# Substitutions in a minibinder against a ubiquitin-like domain-containing protein

The target is a ubiquitin-like domain-containing protein from Percomorphaceae.

Target sequence: MGKLYQVMVHGLRGEKTLIDLCNTEEQMQKMTVRQLKEKIAEKLPQTAGQENLRLIFTDKQLNEDAKPLSEYGIQHMSVIQLVIKVPGGLTA

Starting binder sequence: HGPSFDDILIAFLRDFRRFGRKNPDEMFRKQERRLEELKNRGILSPEEVEQFRYILENYREYYKERLNQ

Modelled complex:
Amino acid sequence: MGKLYQVMVHGLRGEKTLIDLCNTEEQMQKMTVRQLKEKIAEKLPQTAGQENLRLIFTDKQLNEDAKPLSEYGIQHMSVIQLVIKVPGGLTA
Amino acid sequence: HGPSFDDILIAFLRDFRRFGRKNPDEMFRKQERRLEELKNRGILSPEEVEQFRYILENYREYYKERLNQ
Repeated sequence: MGKLYQVMVHGLRGEKTLIDLCNTEEQMQKMTVRQLKEKIAEKLPQTAGQENLRLIFTDKQLNEDAKPLSEYGIQHMSVIQLVIKVPGGLTA
Repeated sequence: HGPSFDDILIAFLRDFRRFGRKNPDEMFRKQERRLEELKNRGILSPEEVEQFRYILENYREYYKERLNQ
């Protein structure tokens, strides 16, 4: 049975955006970090091309584009945190 | 120089996952105090602290929802 698989993306100031990923469990098991980034960019175009943007699930950065989301433990309604790396500022 | 913003963030979130799941409110309060200390020492800017606080609040909510299942 087809089911809409989604993740919740939390923005930089607490904004919550629901991202549609796919419609089958098979697709969800095979979906990669690259594909997730593409889905996020479709809904949140301001994130496209941002080299300082990080995606984090729990305590893991999603930094291997070809790796399936399932290998990170991401599933339906998982929460993905967006982070912008702030350049050196006061701590540098 | 000290650890990067990313390094500090991942360490905070790892502690949340490892030790905060049973009492996310307490972990949030502990990490908020830690965050204030880092700001006072100049390790994080006020802007960085603001972003961290939003992230920590999101993680508090995330784990509270799992606790109530």

All structures and binding outcomes here are computed predictions, not measurements.

## Ile55Pro

Ile55Pro is far inferior to the starting design by the score. Binder Ile55, in helix 3, rests against target Gln81; with proline there, the binder cannot be placed reliably. Proline lacks a backbone NH and probably disrupts the helix.

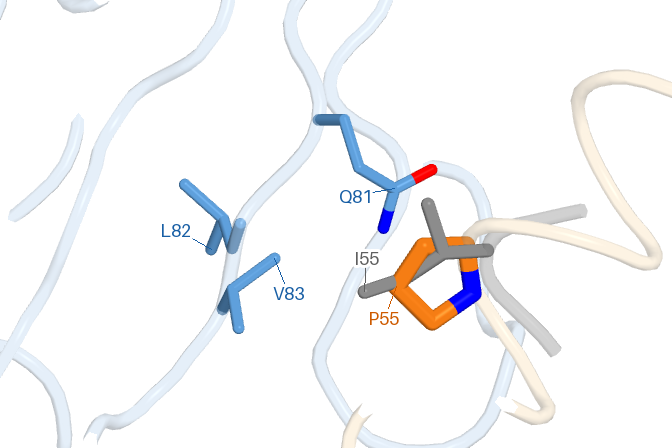
Ile55Pro beside target Gln81, Leu82 and Val83, with the old side chain gray, the new one orange and target residues blue. Throughout, dashed lines are the polar contacts of just the one model drawn; the text counts only contacts that most of the models share.

## Asp6Val and Ile55Val

Together, Asp6Val and Ile55Val are superior by the score and give the new running best. In helix 1, position 6 trades a salt bridge with target Arg54 for packing against target Lys85. Val55 still meets target Gln81, and binder Gln51 gains contact with target Val83. The salt bridge appears dispensable, although neither substitution can be credited alone.

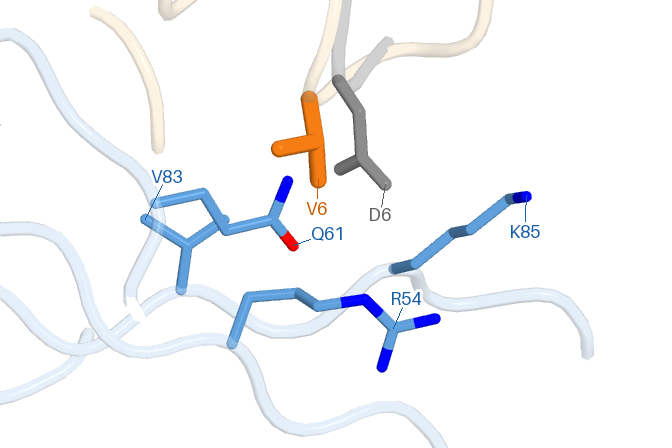
Asp6Val among target Arg54, Gln61, Val83 and Lys85.

## Phe5Tyr and Tyr54Gln

By the score, Phe5Tyr with Tyr54Gln is inferior to the running best. Either ring at position 5 in helix 1 only grazes target Val83 and Ile84, position 54 in helix 3 stays against target Arg13, and binder Ile10 gains target Gln61. These contacts do not explain the decline.

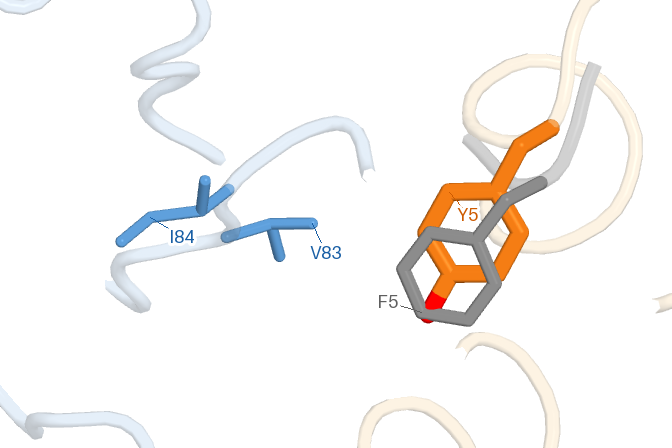
Phe5Tyr near target Val83 and Ile84.

## Ile43Leu and Glu47Gly

Ile43Leu and Glu47Gly leave the score essentially unchanged and are not kept. Neither loop position 43 nor position 47 in helix 3 holds a lasting target contact, before or after, which may explain the tolerance.

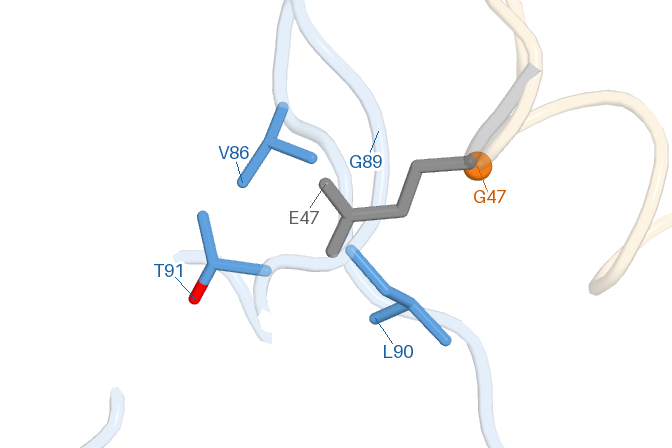
Glu47Gly with target Val86, Gly89, Leu90 and Thr91.

## Ile10Val

The Ile10Val design is inferior by the score. In helix 1, Ile10 lies against target Ile56 and Asp59. Valine instead meets target Gln61, as binder Val6 now does too. One carbon shorter, it probably covers the hydrophobic Ile56 less well.

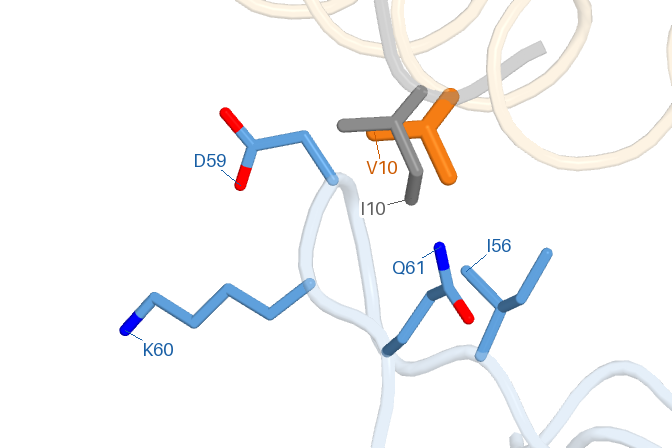
Ile10Val beside target Ile56, Asp59, Lys60 and Gln61.

## Tyr54Leu

Tyr54Leu scores about level with the running best, so tyrosine stays. Its ring leans on target Arg13, whereas leucine only brushes target Leu12 and Arg13. That packing seems to contribute little.

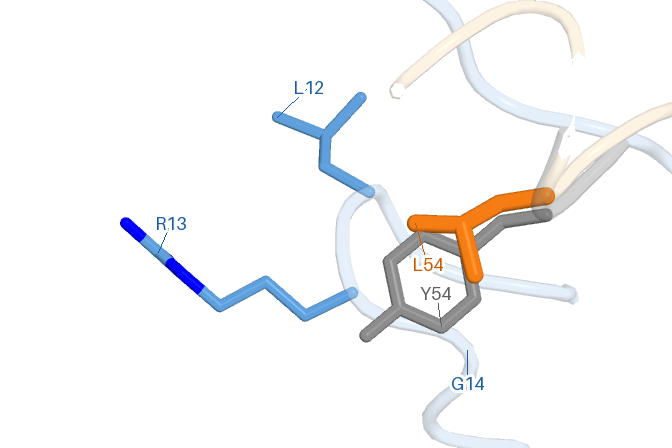
Tyr54Leu near target Leu12, Arg13 and Gly14.

## Leu9Val

With Leu9Val, the design is inferior by the score. Both side chains reach target Ile56 and Val83 from helix 1, so no lost partner accounts for the result. Valine may fill the space less snugly, and it is also less favorable in a helix.

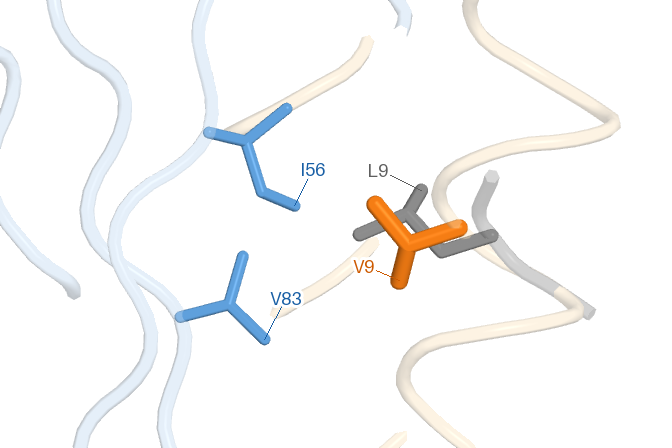
Leu9Val with target Ile56 and Val83.

## Tyr59Thr

Tyr59Thr is superior by the score and is carried forward. In helix 3, tyrosine hydrogen-bonds to the backbone of target Thr58 and lies against that residue and target Gln81. Threonine instead hydrogen-bonds to Gln81. Binder Ile10 also gains target Lys60, and binder Leu13 gains target Thr58 and Asp59, suggesting that removing the bulky ring lets helix 1 settle against this target loop.

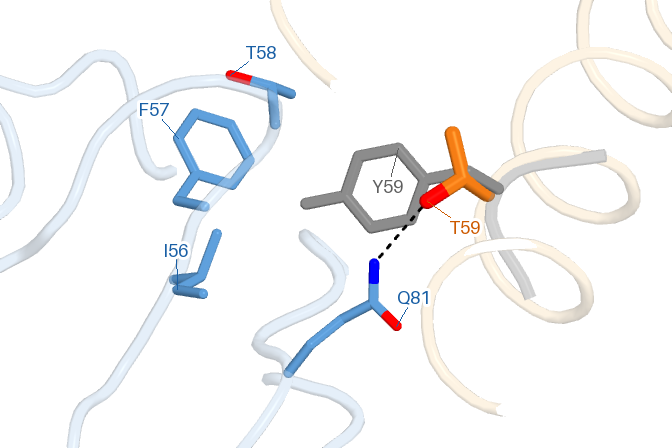
Tyr59Thr among target Ile56, Phe57, Thr58 and Gln81.

## Leu9His

By the score, Leu9His is far inferior to the new running best. Leu9 sits on target Ile56, while the histidine variant has no dependable predicted placement. A polar ring is probably a poor partner for this hydrophobic patch.

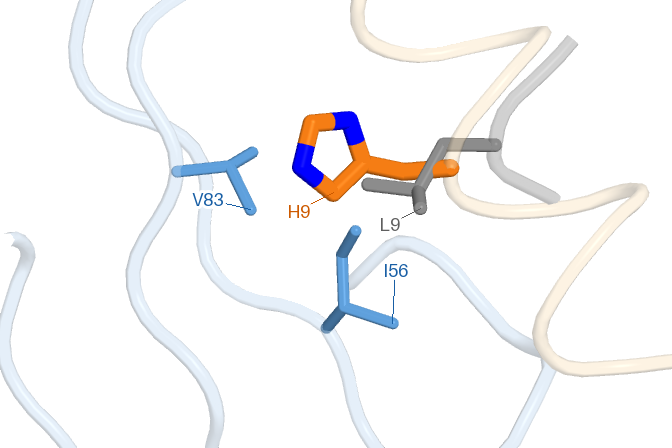
Leu9His near target Ile56 and Val83.

## Leu13Gln and Arg14Lys

This step combines Leu13Gln and Arg14Lys in helix 1 and is inferior by the score. Gln13 stays against target Thr58 and Asp59 and adds a hydrogen bond to the Thr58 backbone. Lys14 touches Asp59 but lacks arginine's salt bridge. Binder Arg17 also loses its packing against Asp59, and binder Thr59 its bond to target Gln81. The losses apparently outweigh the new bond, but the two substitutions cannot be separated.

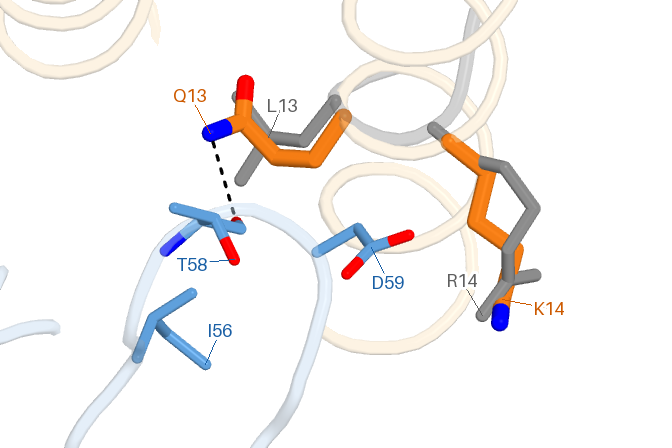
Leu13Gln and Arg14Lys with target Ile56, Thr58 and Asp59.

## Thr59Gln

Thr59Gln makes the design far inferior by the score. The hydrogen bond to target Gln81 disappears, and glutamine finds no stable partner. Binder Asn58 also loses its bond to Gln81, and binder Tyr62 its contact with target Thr58. The longer, flexible side chain seems to unsettle this stretch of helix 3.

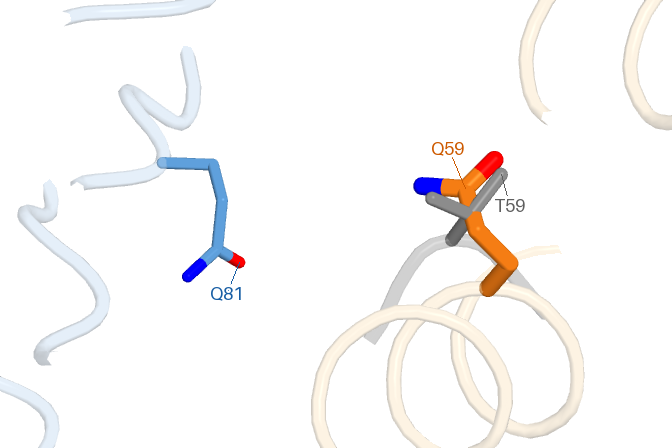
Thr59Gln beside target Gln81.

## Leu9Phe and Thr59Gln

The pair Leu9Phe and Thr59Gln is far inferior by the score. Leu9 and Thr59 engage target Ile56 and Gln81 respectively, but the variant yields no trustworthy arrangement on the target. Since Thr59Gln alone is very damaging, the effect of phenylalanine remains uncertain.

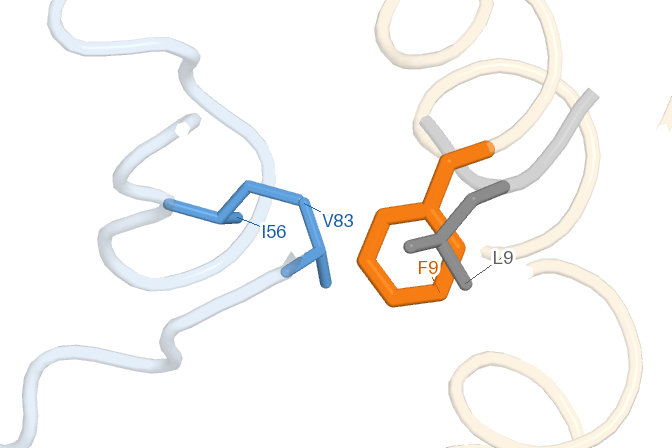
Leu9Phe with target Ile56 and Val83.

## Phe5Val

Against the running best, Phe5Val is far inferior by the score. Phe5 now rests on target Val83, whereas valine keeps no consistent target contact, and binder Ile10 loses target Lys60. A large side chain seems necessary to span the gap and may help position helix 1.

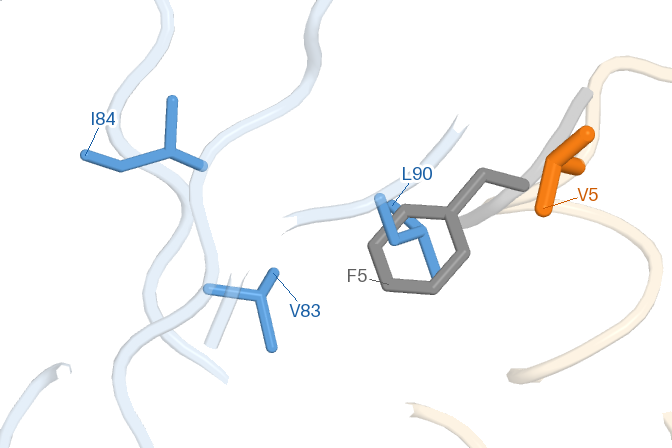
Phe5Val near target Val83, Ile84 and Leu90.

## Gln51Glu and Tyr63Gln

Gln51Glu and Tyr63Gln, both in helix 3, are jointly inferior by the score. Gln51 lies along target Val83 and Ile84 and hydrogen-bonds to the Ile84 backbone. Glutamate instead touches target Leu12 and forms a salt bridge with target Lys85. Position 63 loses a faint contact with target Thr58.

The binder shifts: its Phe5 gains target Leu12 and Lys85, its Leu9 leaves target Ile56, and its Asn58 and Thr59 lose their bonds to target Gln81. The new charge may draw the binder out of register, though this step does not isolate it.

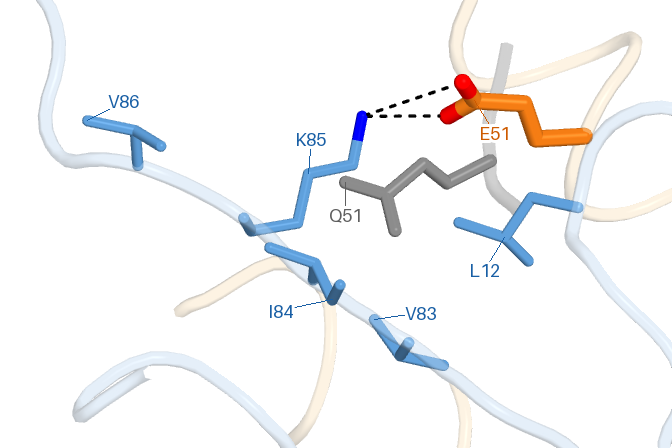
Gln51Glu among target Leu12, Val83, Ile84, Lys85 and Val86.

## Thr59Ser

Thr59Ser is inferior by the score. Serine retains a hydroxyl but not the hydrogen bond to target Gln81. Threonine's methyl group probably helps hold the hydroxyl in a useful orientation.

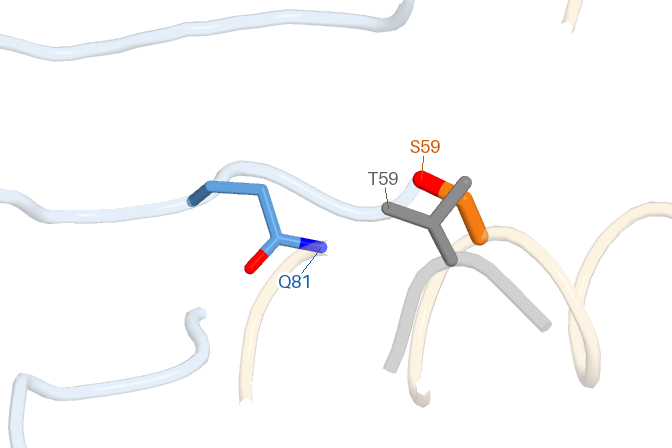
Thr59Ser beside target Gln81.

## Asn58Gly

With Asn58Gly, the design is superior by the score and becomes the running best. In helix 3, asparagine hydrogen-bonds to target His10 and Gln81 and presses against His10. Glycine only skims both, but the backbone of binder Val55 gains a hydrogen bond to Gln81. Removing the side chain may let the helix approach the target's strands more closely.

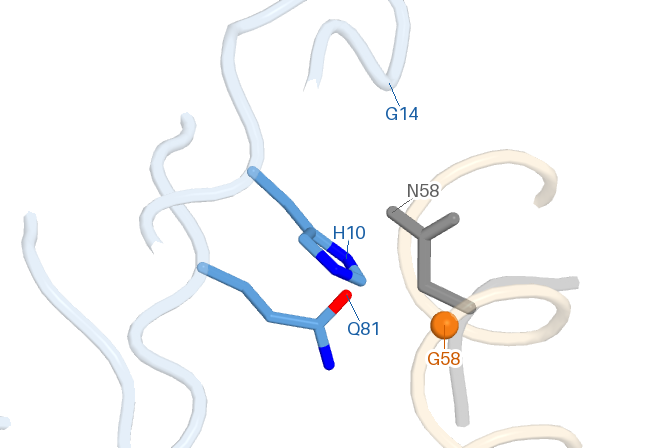
Asn58Gly with target His10, Gly14 and Gln81.

## Lys64Arg

Lys64Arg makes no clear difference to the score and is not retained. Both side chains are positive, and neither consistently reaches the target from this end of helix 3.

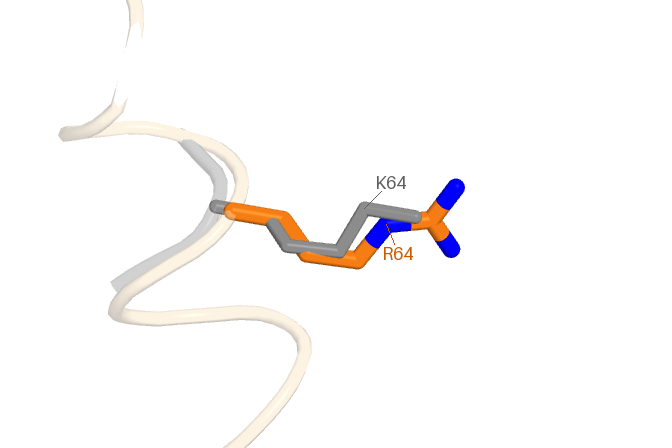
Lys64Arg, with no target residue close enough to draw.

## Arg17Lys

The score holds roughly steady with Arg17Lys, so the running best stands. In helix 1, lysine preserves both the packing and the salt bridge with target Asp59, although binder Gln51 loses its packing against target Ile84. Either positive side chain appears to serve.

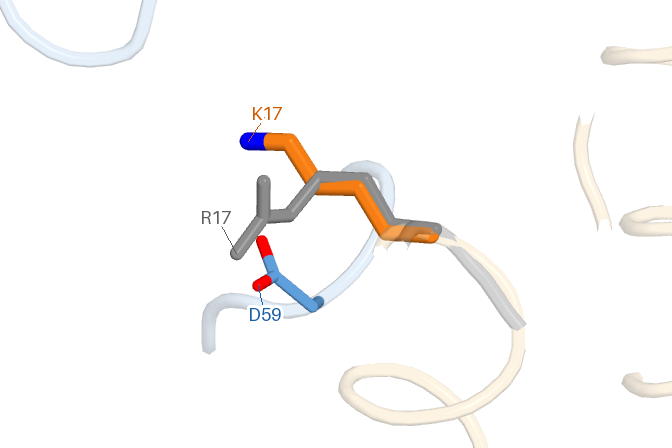
Arg17Lys beside target Asp59.

## The resulting design

The overall best carries Asp6Val, Ile55Val, Asn58Gly and Tyr59Thr. It is far superior to the start by the score, and its interface is predicted with confidence.

Final binder sequence: HGPSFVDILIAFLRDFRRFGRKNPDEMFRKQERRLEELKNRGILSPEEVEQFRYVLEGTREYYKERLNQ

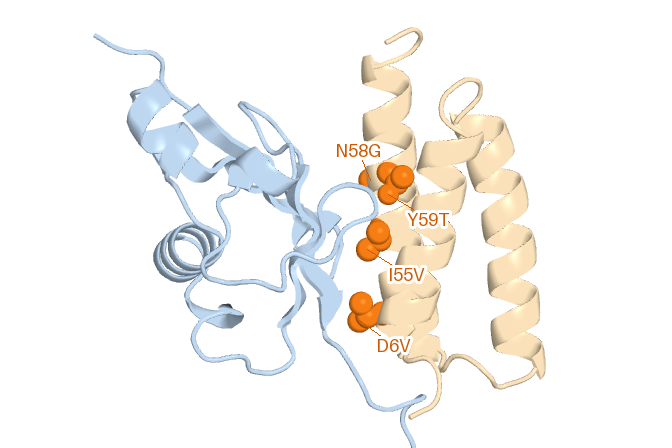
The whole final complex, with the target pale blue, the binder pale orange and side chains that differ from the start as orange spheres.

## What this target wants

On binder helix 1, the predictions favor substantial hydrophobic side chains: Phe5 against target Val83, and Leu9 and Ile10 against target Ile56. Binder Leu13 covers target Thr58 and Asp59, and either arginine or lysine at position 17 pairs with that aspartate.

On helix 3, they favor compact residues around target Gln81: valine at 55, glycine at 58 and a hydrogen-bonding threonine at 59. On either side, binder Gln51 bonds to the backbone of target Ile84, binder Glu61 pairs with target Lys16, and binder Tyr62 covers target Thr58 and Val79, though none of these three is tested alone.

The predictions disfavor proline at binder position 55, valine at 5, 9 or 10, histidine at 9, and glutamine or serine at 59. A new hydrogen bond or salt bridge does not by itself improve predicted binding: the variants that add one while losing the Thr59 bond to target Gln81 are inferior by the score.